Fitting a minibinder to a cyanobacterial EF-hand protein

How can a small protein grip a surface that mixes oily side chains with charged and polar ones? Covering the oily groups is favorable, but any polar group pulled out of water needs a new partner. That is the problem posed by this largely helical site on an EF-hand domain-containing protein from Cyanobacteriota.

Target sequence: MTPEDFLSSSAWIVRMKTYFKLMDVNGDGVLSLSDYETIADRFVKLQGNSSNYEVIRTLFHDLFQYIIAGGGAVDANTMIGEEEFITNAAKAVTVLESSLEVGRQKNEVFFDLIDTDDSGQISREEYRKYLAIYSGEDQPERADKAFNSLDTDGDGSITRAEFIEGHMGYWFTLPSDQTDGPLPYGSLIDA

Starting minibinder, 63 residues: SSKFEPFLNHVVKTKSGENVKVGDLSDEEIEELEELYDKYADSDEPFGKIIFVYKLILFIRNR

Co-folded model of the target and the binder:
């Protein structure tokens, strides 16, 4: 698949717009390195293990640099609007598609950071706290929607495989329509 | 490589709660970590450094 395949999918674009709106916490229409640093600080506080603090900060810096900003050097003045983000994301997922193992390993890091008791499962409450790091506030309806979409066997927890497959599916696959696929960030916005 | 040397000061907490400094590992263990660094972190690969740090943490936890 090519970046043009993703950019031609209205359903995939709605996924990216949904993600952008979640990450644009101050509503100014751009994403910045400081937005991602703020999210990383929240995740550091949630996670609590000091040996993981540098991993978390680096993870969110790299997310901004490679997924949001298109892979070039970034600094405090780098501001990415929605249309530029969507173009950059389409390129990023086609590069990561040829290196799908790197994408899976990145999502394994996320899973292990959320699964602080090393149970191999993420509870509804843990996922709710995790999603709150992005907006800075508890959003129980968003969190329940996201959790239910990832808990594909309905057993009340998210396994490692469900987490990884759900996040990989959201970014790396073309949905057939707006109702198709996982919703790791909650309900899609209206197109 | 010289880009790995800063990680020698990195400290990882084991499952038993012990703090292990990377620089205090055996020469063989450090060589293995340098090979992982060269594989994942020394490149233009997206997320390579973070994947390396995660594998470093697992390496220490699985000793």
């Amino acid at each position: 698949m090519t970046p043009e395949d993703f950019l031609s999918s209205s359903a995939w674009i709605v996924r990216m717009k949904t993600y952008f709106k979640l990450m644009d916490v101050n509503g100014d229409g751009v994403l910045s390195l400081s937005d991602y640093e703020t999210i990383a600080d929240r995740f550091v506080k949630l996670q609590g293990n000091s040996s993981n603090y540098e991993v978390i900060r680096t993870l969110f810096h790299d997310l901004f640099q490679y997924i949001i900003a298109g892979g070039g050097a970034v600094d405090a003045n780098t501001m990415i609007g929605e249309e530029e983000f969507i173009t950059n994301a389409a390129k990023a997922v086609t590069v990561l598609e040829s290196s799908l193992e790197v994408g899976r390993q990145k999502n394994e890091v996320f899973f292990d950071l959320i699964d602080t008791d090393d149970s191999g499962q993420i509870s509804r409450e843990e996922y709710r706290k995790y999603l709150a790091i992005y907006s800075g506030e508890d959003q129980p309806e968003r969190a329940d929607k996201a959790f239910n979409s990832l808990d594909t066997d309905g057993d009340g927890s998210i396994t490692r495989a469900e987490f990884i497959e759900g996040h990989m599916g959201y970014w790396f696959t073309l949905p057939s329509d707006q109702t198709d696929g996982p919703l790791p960030y909650g309900s899609l916005i209206d197109a | 490589s010289s880009k790995f040397e800063p990680f020698l000061n990195h400290v990882v907490k084991t499952k038993s709660g012990e703090n292990v400094k990377v620089g205090d590992l055996s020469d063989e263990e450090i060589e293995e970590l340098e090979e992982l660094y060269d594989k994942y972190a020394d490149s233009d690969e997206p997320f390579g450094k973070i994947i390396f740090v995660y594998k470093l943490i697992l390496f220490i936890r699985n000793r």

Nothing here is measured: all structures and binding effects are computational predictions. Each design mutates the current lead, initially the starting minibinder, and is compared with it.

Does F47V give the target a stronger partner?

Prediction: No, a far weaker one. The binder's F47 reaches from a loop to target D62, L63, I67 and K106, whereas the valine variant cannot be placed reliably. The ring appears to help anchor the binder.

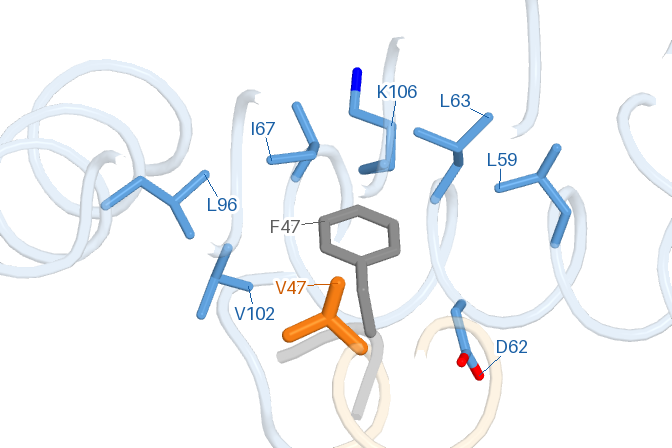
F47V laid onto the earlier pose near target L63 and I67, with the old side chain gray, the new one orange and target residues blue. These views use one predicted model apiece and draw its polar contacts as dashes; the text goes by what most predictions agree on, which may be fewer bonds.

Is H10L an upgrade?

Prediction: Yes, an upgrade. Histidine at this loop position only grazes target S51, while leucine rests against N52 and V55, plausibly burying more nonpolar surface. The binder's G48 backbone also gains a hydrogen bond to target D62. This design becomes the current lead.

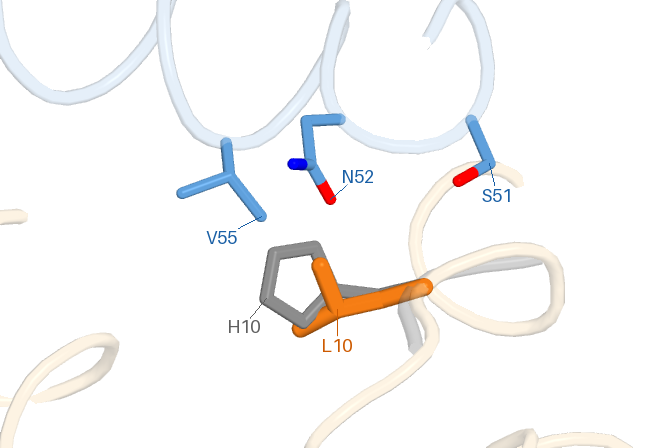
H10L beside target S51, N52 and V55, with the old binder laid onto the new pose.

Does the V53L variant still hold onto the target as well as before?

Prediction: No, it holds on less well. Both residues touch target L59, V109 and V55 from the binder's third helix. However, binder F7 loses target T58 and binder Y54 loses target V109, so the longer leucine may crowd its neighbors.

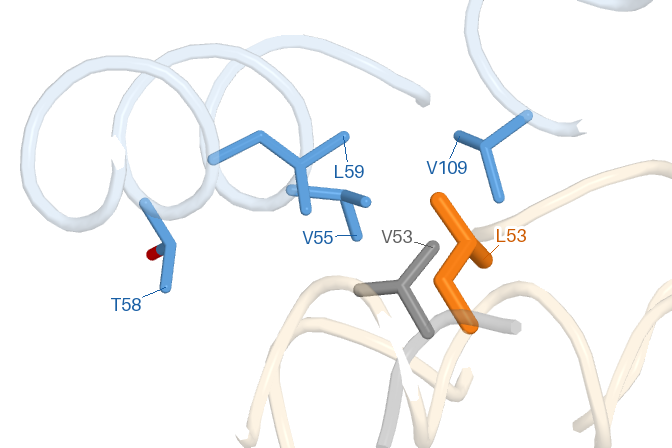
V53L among target V55, T58, L59 and V109.

Does binding get worse or better with P6Y, F7R and L10K?

Prediction: Far worse, most likely. In the binder's first helix, position 6 loses contact with target E54. Positions 7 and 10 trade their packing, including on target V55, for salt bridges to E54, and the binder shifts. Charge pairs may be poor substitutes here, though this design cannot apportion blame.

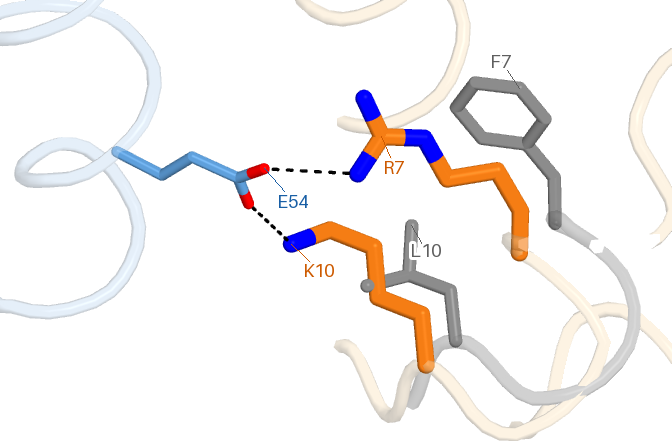
F7R and L10K near target E54, with the old binder laid onto the new pose.

Do K21L, F47S and I51L make a stronger partner than the current lead?

Prediction: No, a much weaker one, with no dependable bound arrangement. K21, on the binder's second strand, has no steady contact to lose. In the lead, though, F47 meets target Y66, I67, L96 and V102, and I51 also meets V102. Disturbing that hydrophobic cluster is the likelier cause.

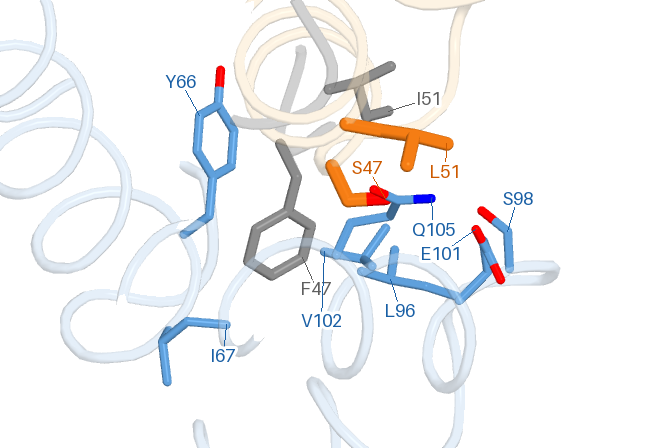
F47S and I51L near target Y66, I67, L96 and V102.

Is the combination of N9F, P46G and F47D an upgrade?

Prediction: No, a severe downgrade, leaving the binder's placement uncertain. In the lead, N9 of the first helix skims target S51, while loop residues P46 and F47 share target Y66. Glycine may loosen the loop, and aspartate brings charge to an oily patch.

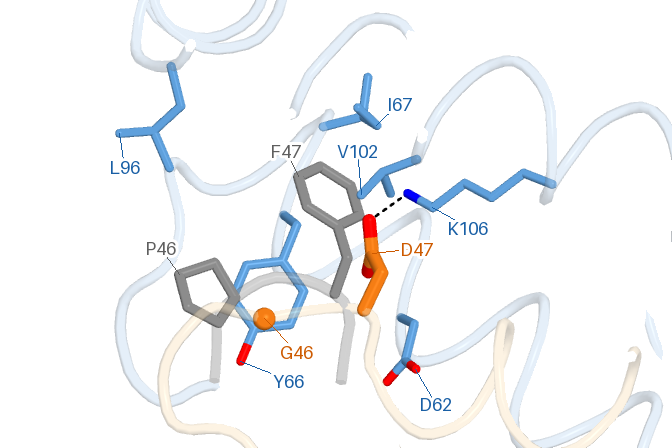
F47D and P46G near target Y66, I67 and L96.

Does the F7Y variant keep its hold on the target?

Prediction: Yes, and it holds even better. Phenylalanine in the first helix lies against target E54, V55 and T58. Tyrosine keeps the V55 contact and hydrogen-bonds to T58, which probably explains the gain. F7Y joins H10L in the current lead.

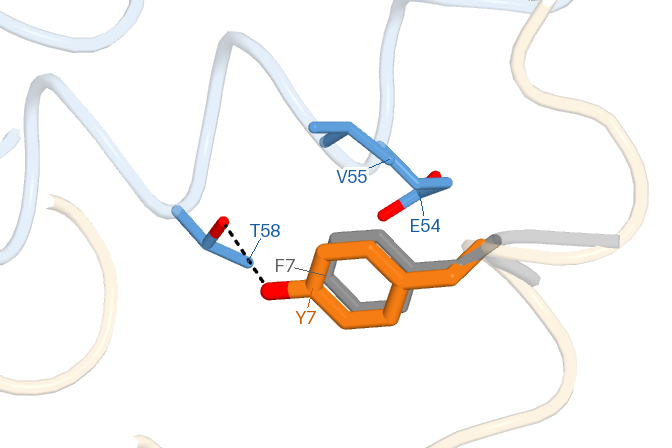
F7Y beside target E54, V55 and T58.

Is binding worse or better with K49Y?

Prediction: Most likely neither. Either residue, in the third helix, leans on target T58 and D62 and makes a backbone hydrogen bond to D62, which needs no particular side chain. Binder N9 gains contact with target S51 to no clear benefit, and the current lead stays.

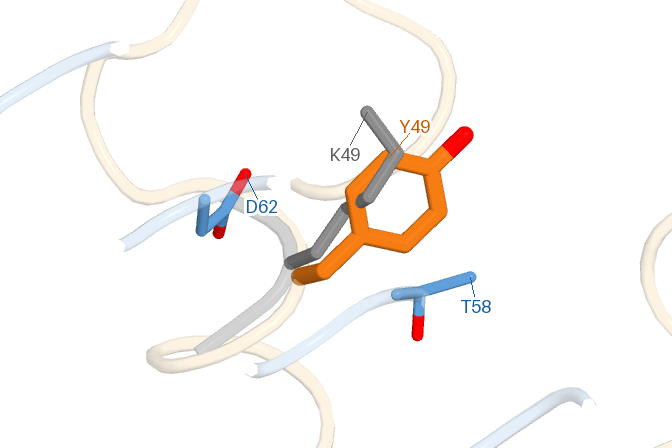
K49Y beside target T58 and D62.

Does I51L alone give the target a stronger partner?

Prediction: No, a far weaker one. Isoleucine in the third helix touches target V102, and leucine adds E101 and Q105. But the binder shifts, separating its Y7, P46 and F47 from target V55, Y66 and L96, respectively, and bringing its K15 near the like-charged target R160. Moving one methyl branch seems to upset the wider fit.

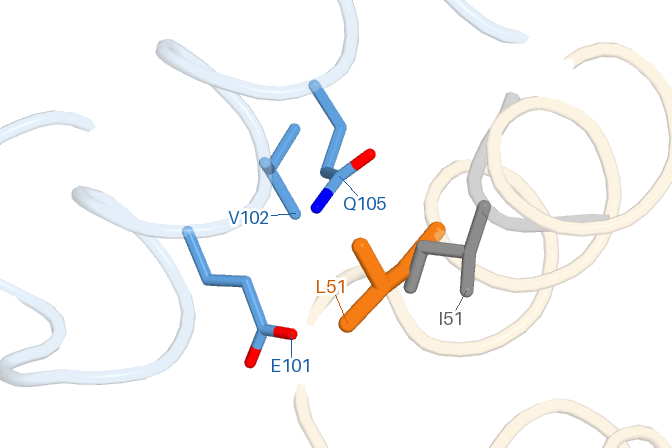
I51L beside target E101, V102 and Q105.

Is I51M an upgrade?

Prediction: No, a downgrade. Methionine touches target V102 just as isoleucine does, so the contacts do not explain the loss. Isoleucine's stiffer, beta-branched shape may simply fit better.

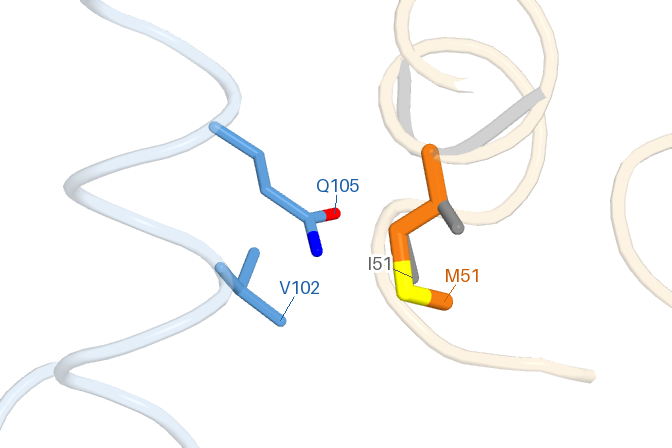
I51M beside target V102 and Q105.

Does the R61E variant hold on as well as the current lead?

Prediction: No, far less well. R61, in the third helix, forms salt bridges with target D112 and D118, despite target R160 nearby. With glutamate, no reliable complex emerges, presumably because attraction to those acids becomes repulsion.

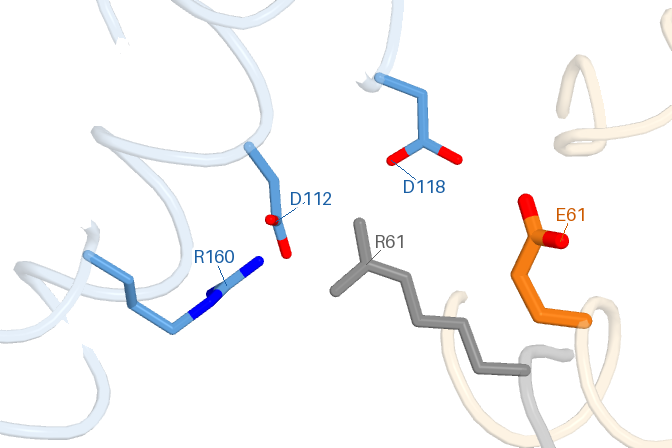
R61E near target D112, D118 and R160.

Does binding get worse or better with F47A?

Prediction: Worse, most likely. Alanine keeps target Y66 but loses I67, L96 and V102, consistent with the ring filling a hydrophobic patch. The larger valine costs more in the starting design, so size alone does not set the penalty.

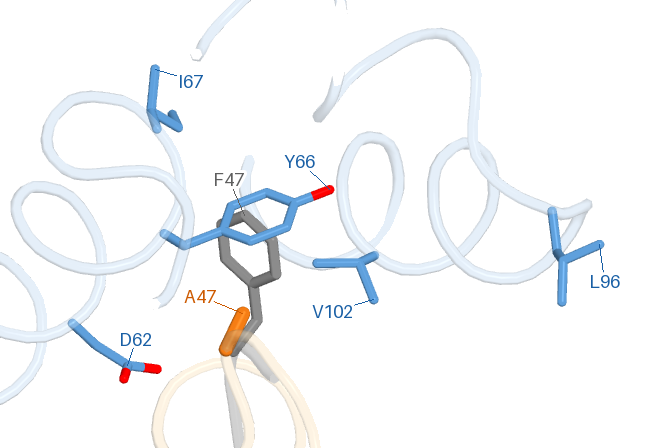
F47A near target Y66, I67, L96 and V102.

Do L10E, F47Y and I51H give the target a stronger partner?

Prediction: No, a much weaker one. Binder E10 hydrogen-bonds to the backbone of target V55, and binder H51 to target E101. The ring at 47 exchanges target L96 and V102 for A92 and V95. The binder shifts and its G48 loses the bond to target D62, so the new polar contacts apparently fail to compensate.

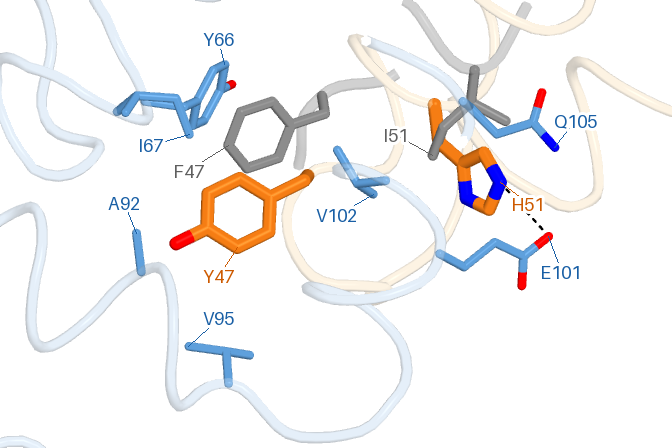
F47Y and I51H near target Y66, A92, V95 and E101.

Are V11Y, I50L and I51L together an upgrade?

Prediction: No, a steep downgrade. Position 11, on the first strand, remains peripheral. As the binder shifts, position 50 in its third helix keeps target L59 but loses L63 and K106, and position 51 moves from target V102 to Q105. I51L is very costly alone, so the other mutations need not be at fault.

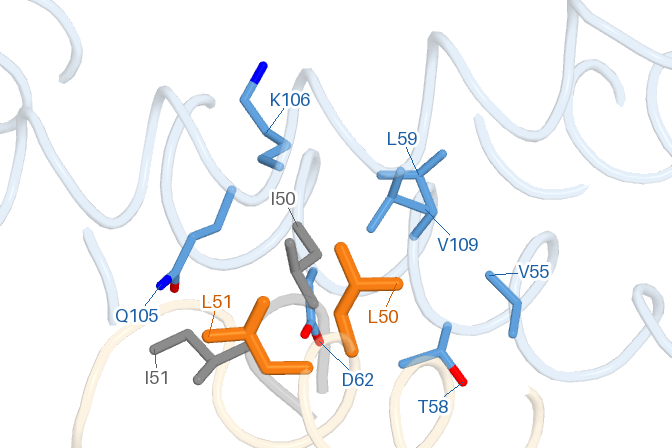
I50L and I51L near target L59, D62, Q105 and K106.

Does the K13Y variant still grip the target as well as before?

Prediction: No, much less well. Lysine on the first strand lies against target D118. Tyrosine instead meets target N49, with a backbone hydrogen bond to N52, and the binder sits in a different pose. A positive charge near D118 may help orient the lead.

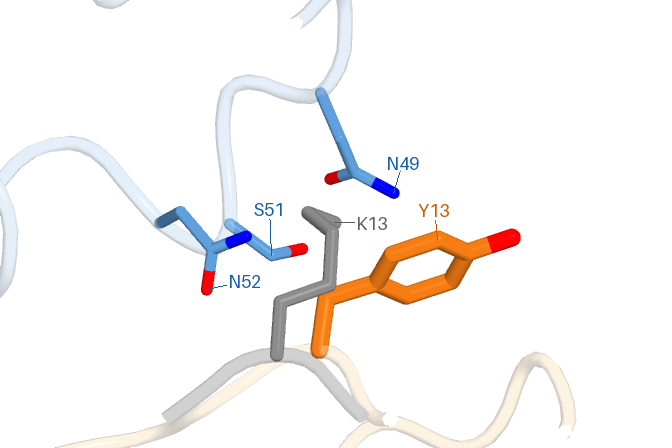
K13Y near target N49, S51 and N52, with the old binder laid onto the new pose.

Is binding worse or better with L10K alone?

Prediction: Far worse, most likely. Lysine gives up leucine's contacts with target N52 and V55 and merely brushes S51. Binder G48, K49 and I50 all lose their backbone hydrogen bonds to target D62, suggesting that packing at position 10 steadies other parts of the interface.

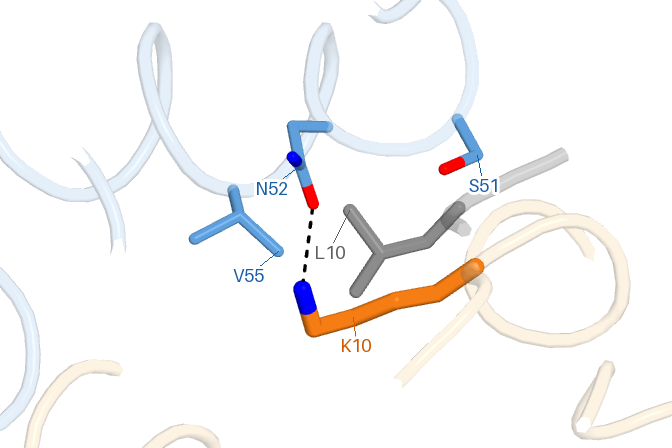
L10K near target S51, N52 and V55.

Do L10H, I50L and Y54L give the target a stronger partner?

Prediction: Yes, a far stronger one, and all three mutations enter the current lead. The binder shifts, and its H10 now lies along target E54, V55 and T58, hydrogen-bonding to T58. Position 50 leaves target L59 and K106 and gains Y66, I67 and V102. One helical turn along, position 54 drops target E108, keeps Q105 and V109, and adds L59, V102 and K106.

The leucines seem to seat the third helix more snugly on the target's hydrophobic surface, but no mutation can be credited alone. Both H10 and L50 also occur in less favored designs, so their value probably depends on their neighbors and the pose.

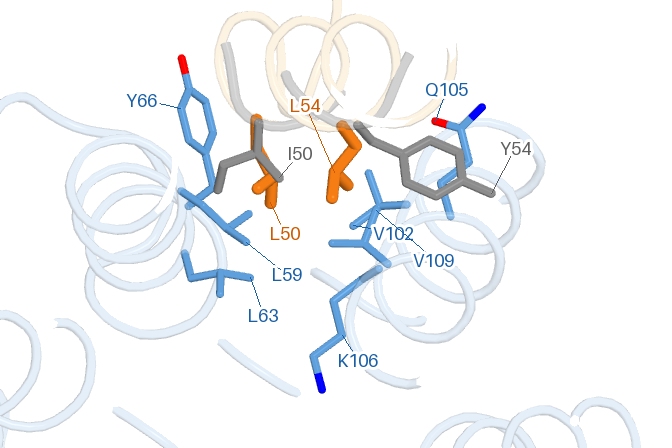
I50L and Y54L near target L59, Y66, V102 and V109, with the old binder laid onto the new pose.

This design is the best overall, predicted to bind far better than the start. It carries F7Y, I50L and Y54L, with position 10 back at histidine.

Final sequence: SSKFEPYLNHVVKTKSGENVKVGDLSDEEIEELEELYDKYADSDEPFGKLIFVLKLILFIRNR

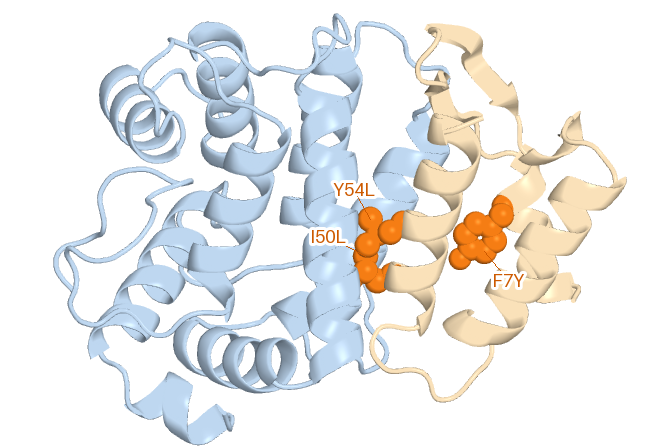
The whole final complex, with the target pale blue, the binder pale orange and side chains that differ from the start as orange spheres.

What does this target want from a binder? The predictions favor a hydrophobic center: phenylalanine at binder position 47 against target Y66, I67 and V102, isoleucine at 51 against target V102, and compact valine at 53 beside target L59. Leucines at 50 and 54, together with histidine at 10, give the best modelled fit.

Around that center, they favor arginine at 61 for target D112 and D118, and a residue at 10 that lies against target V55. Tyrosine at 7 and lysine at 13 are preferred in the earlier pose, where position 49 accepts lysine or tyrosine. They disfavor small or charged residues at 47, leucine or methionine at 51, leucine at 53, lysine at 10 and glutamate at 61. Judge each mutation by the whole interface, since extra local contacts can accompany a poorer predicted fit.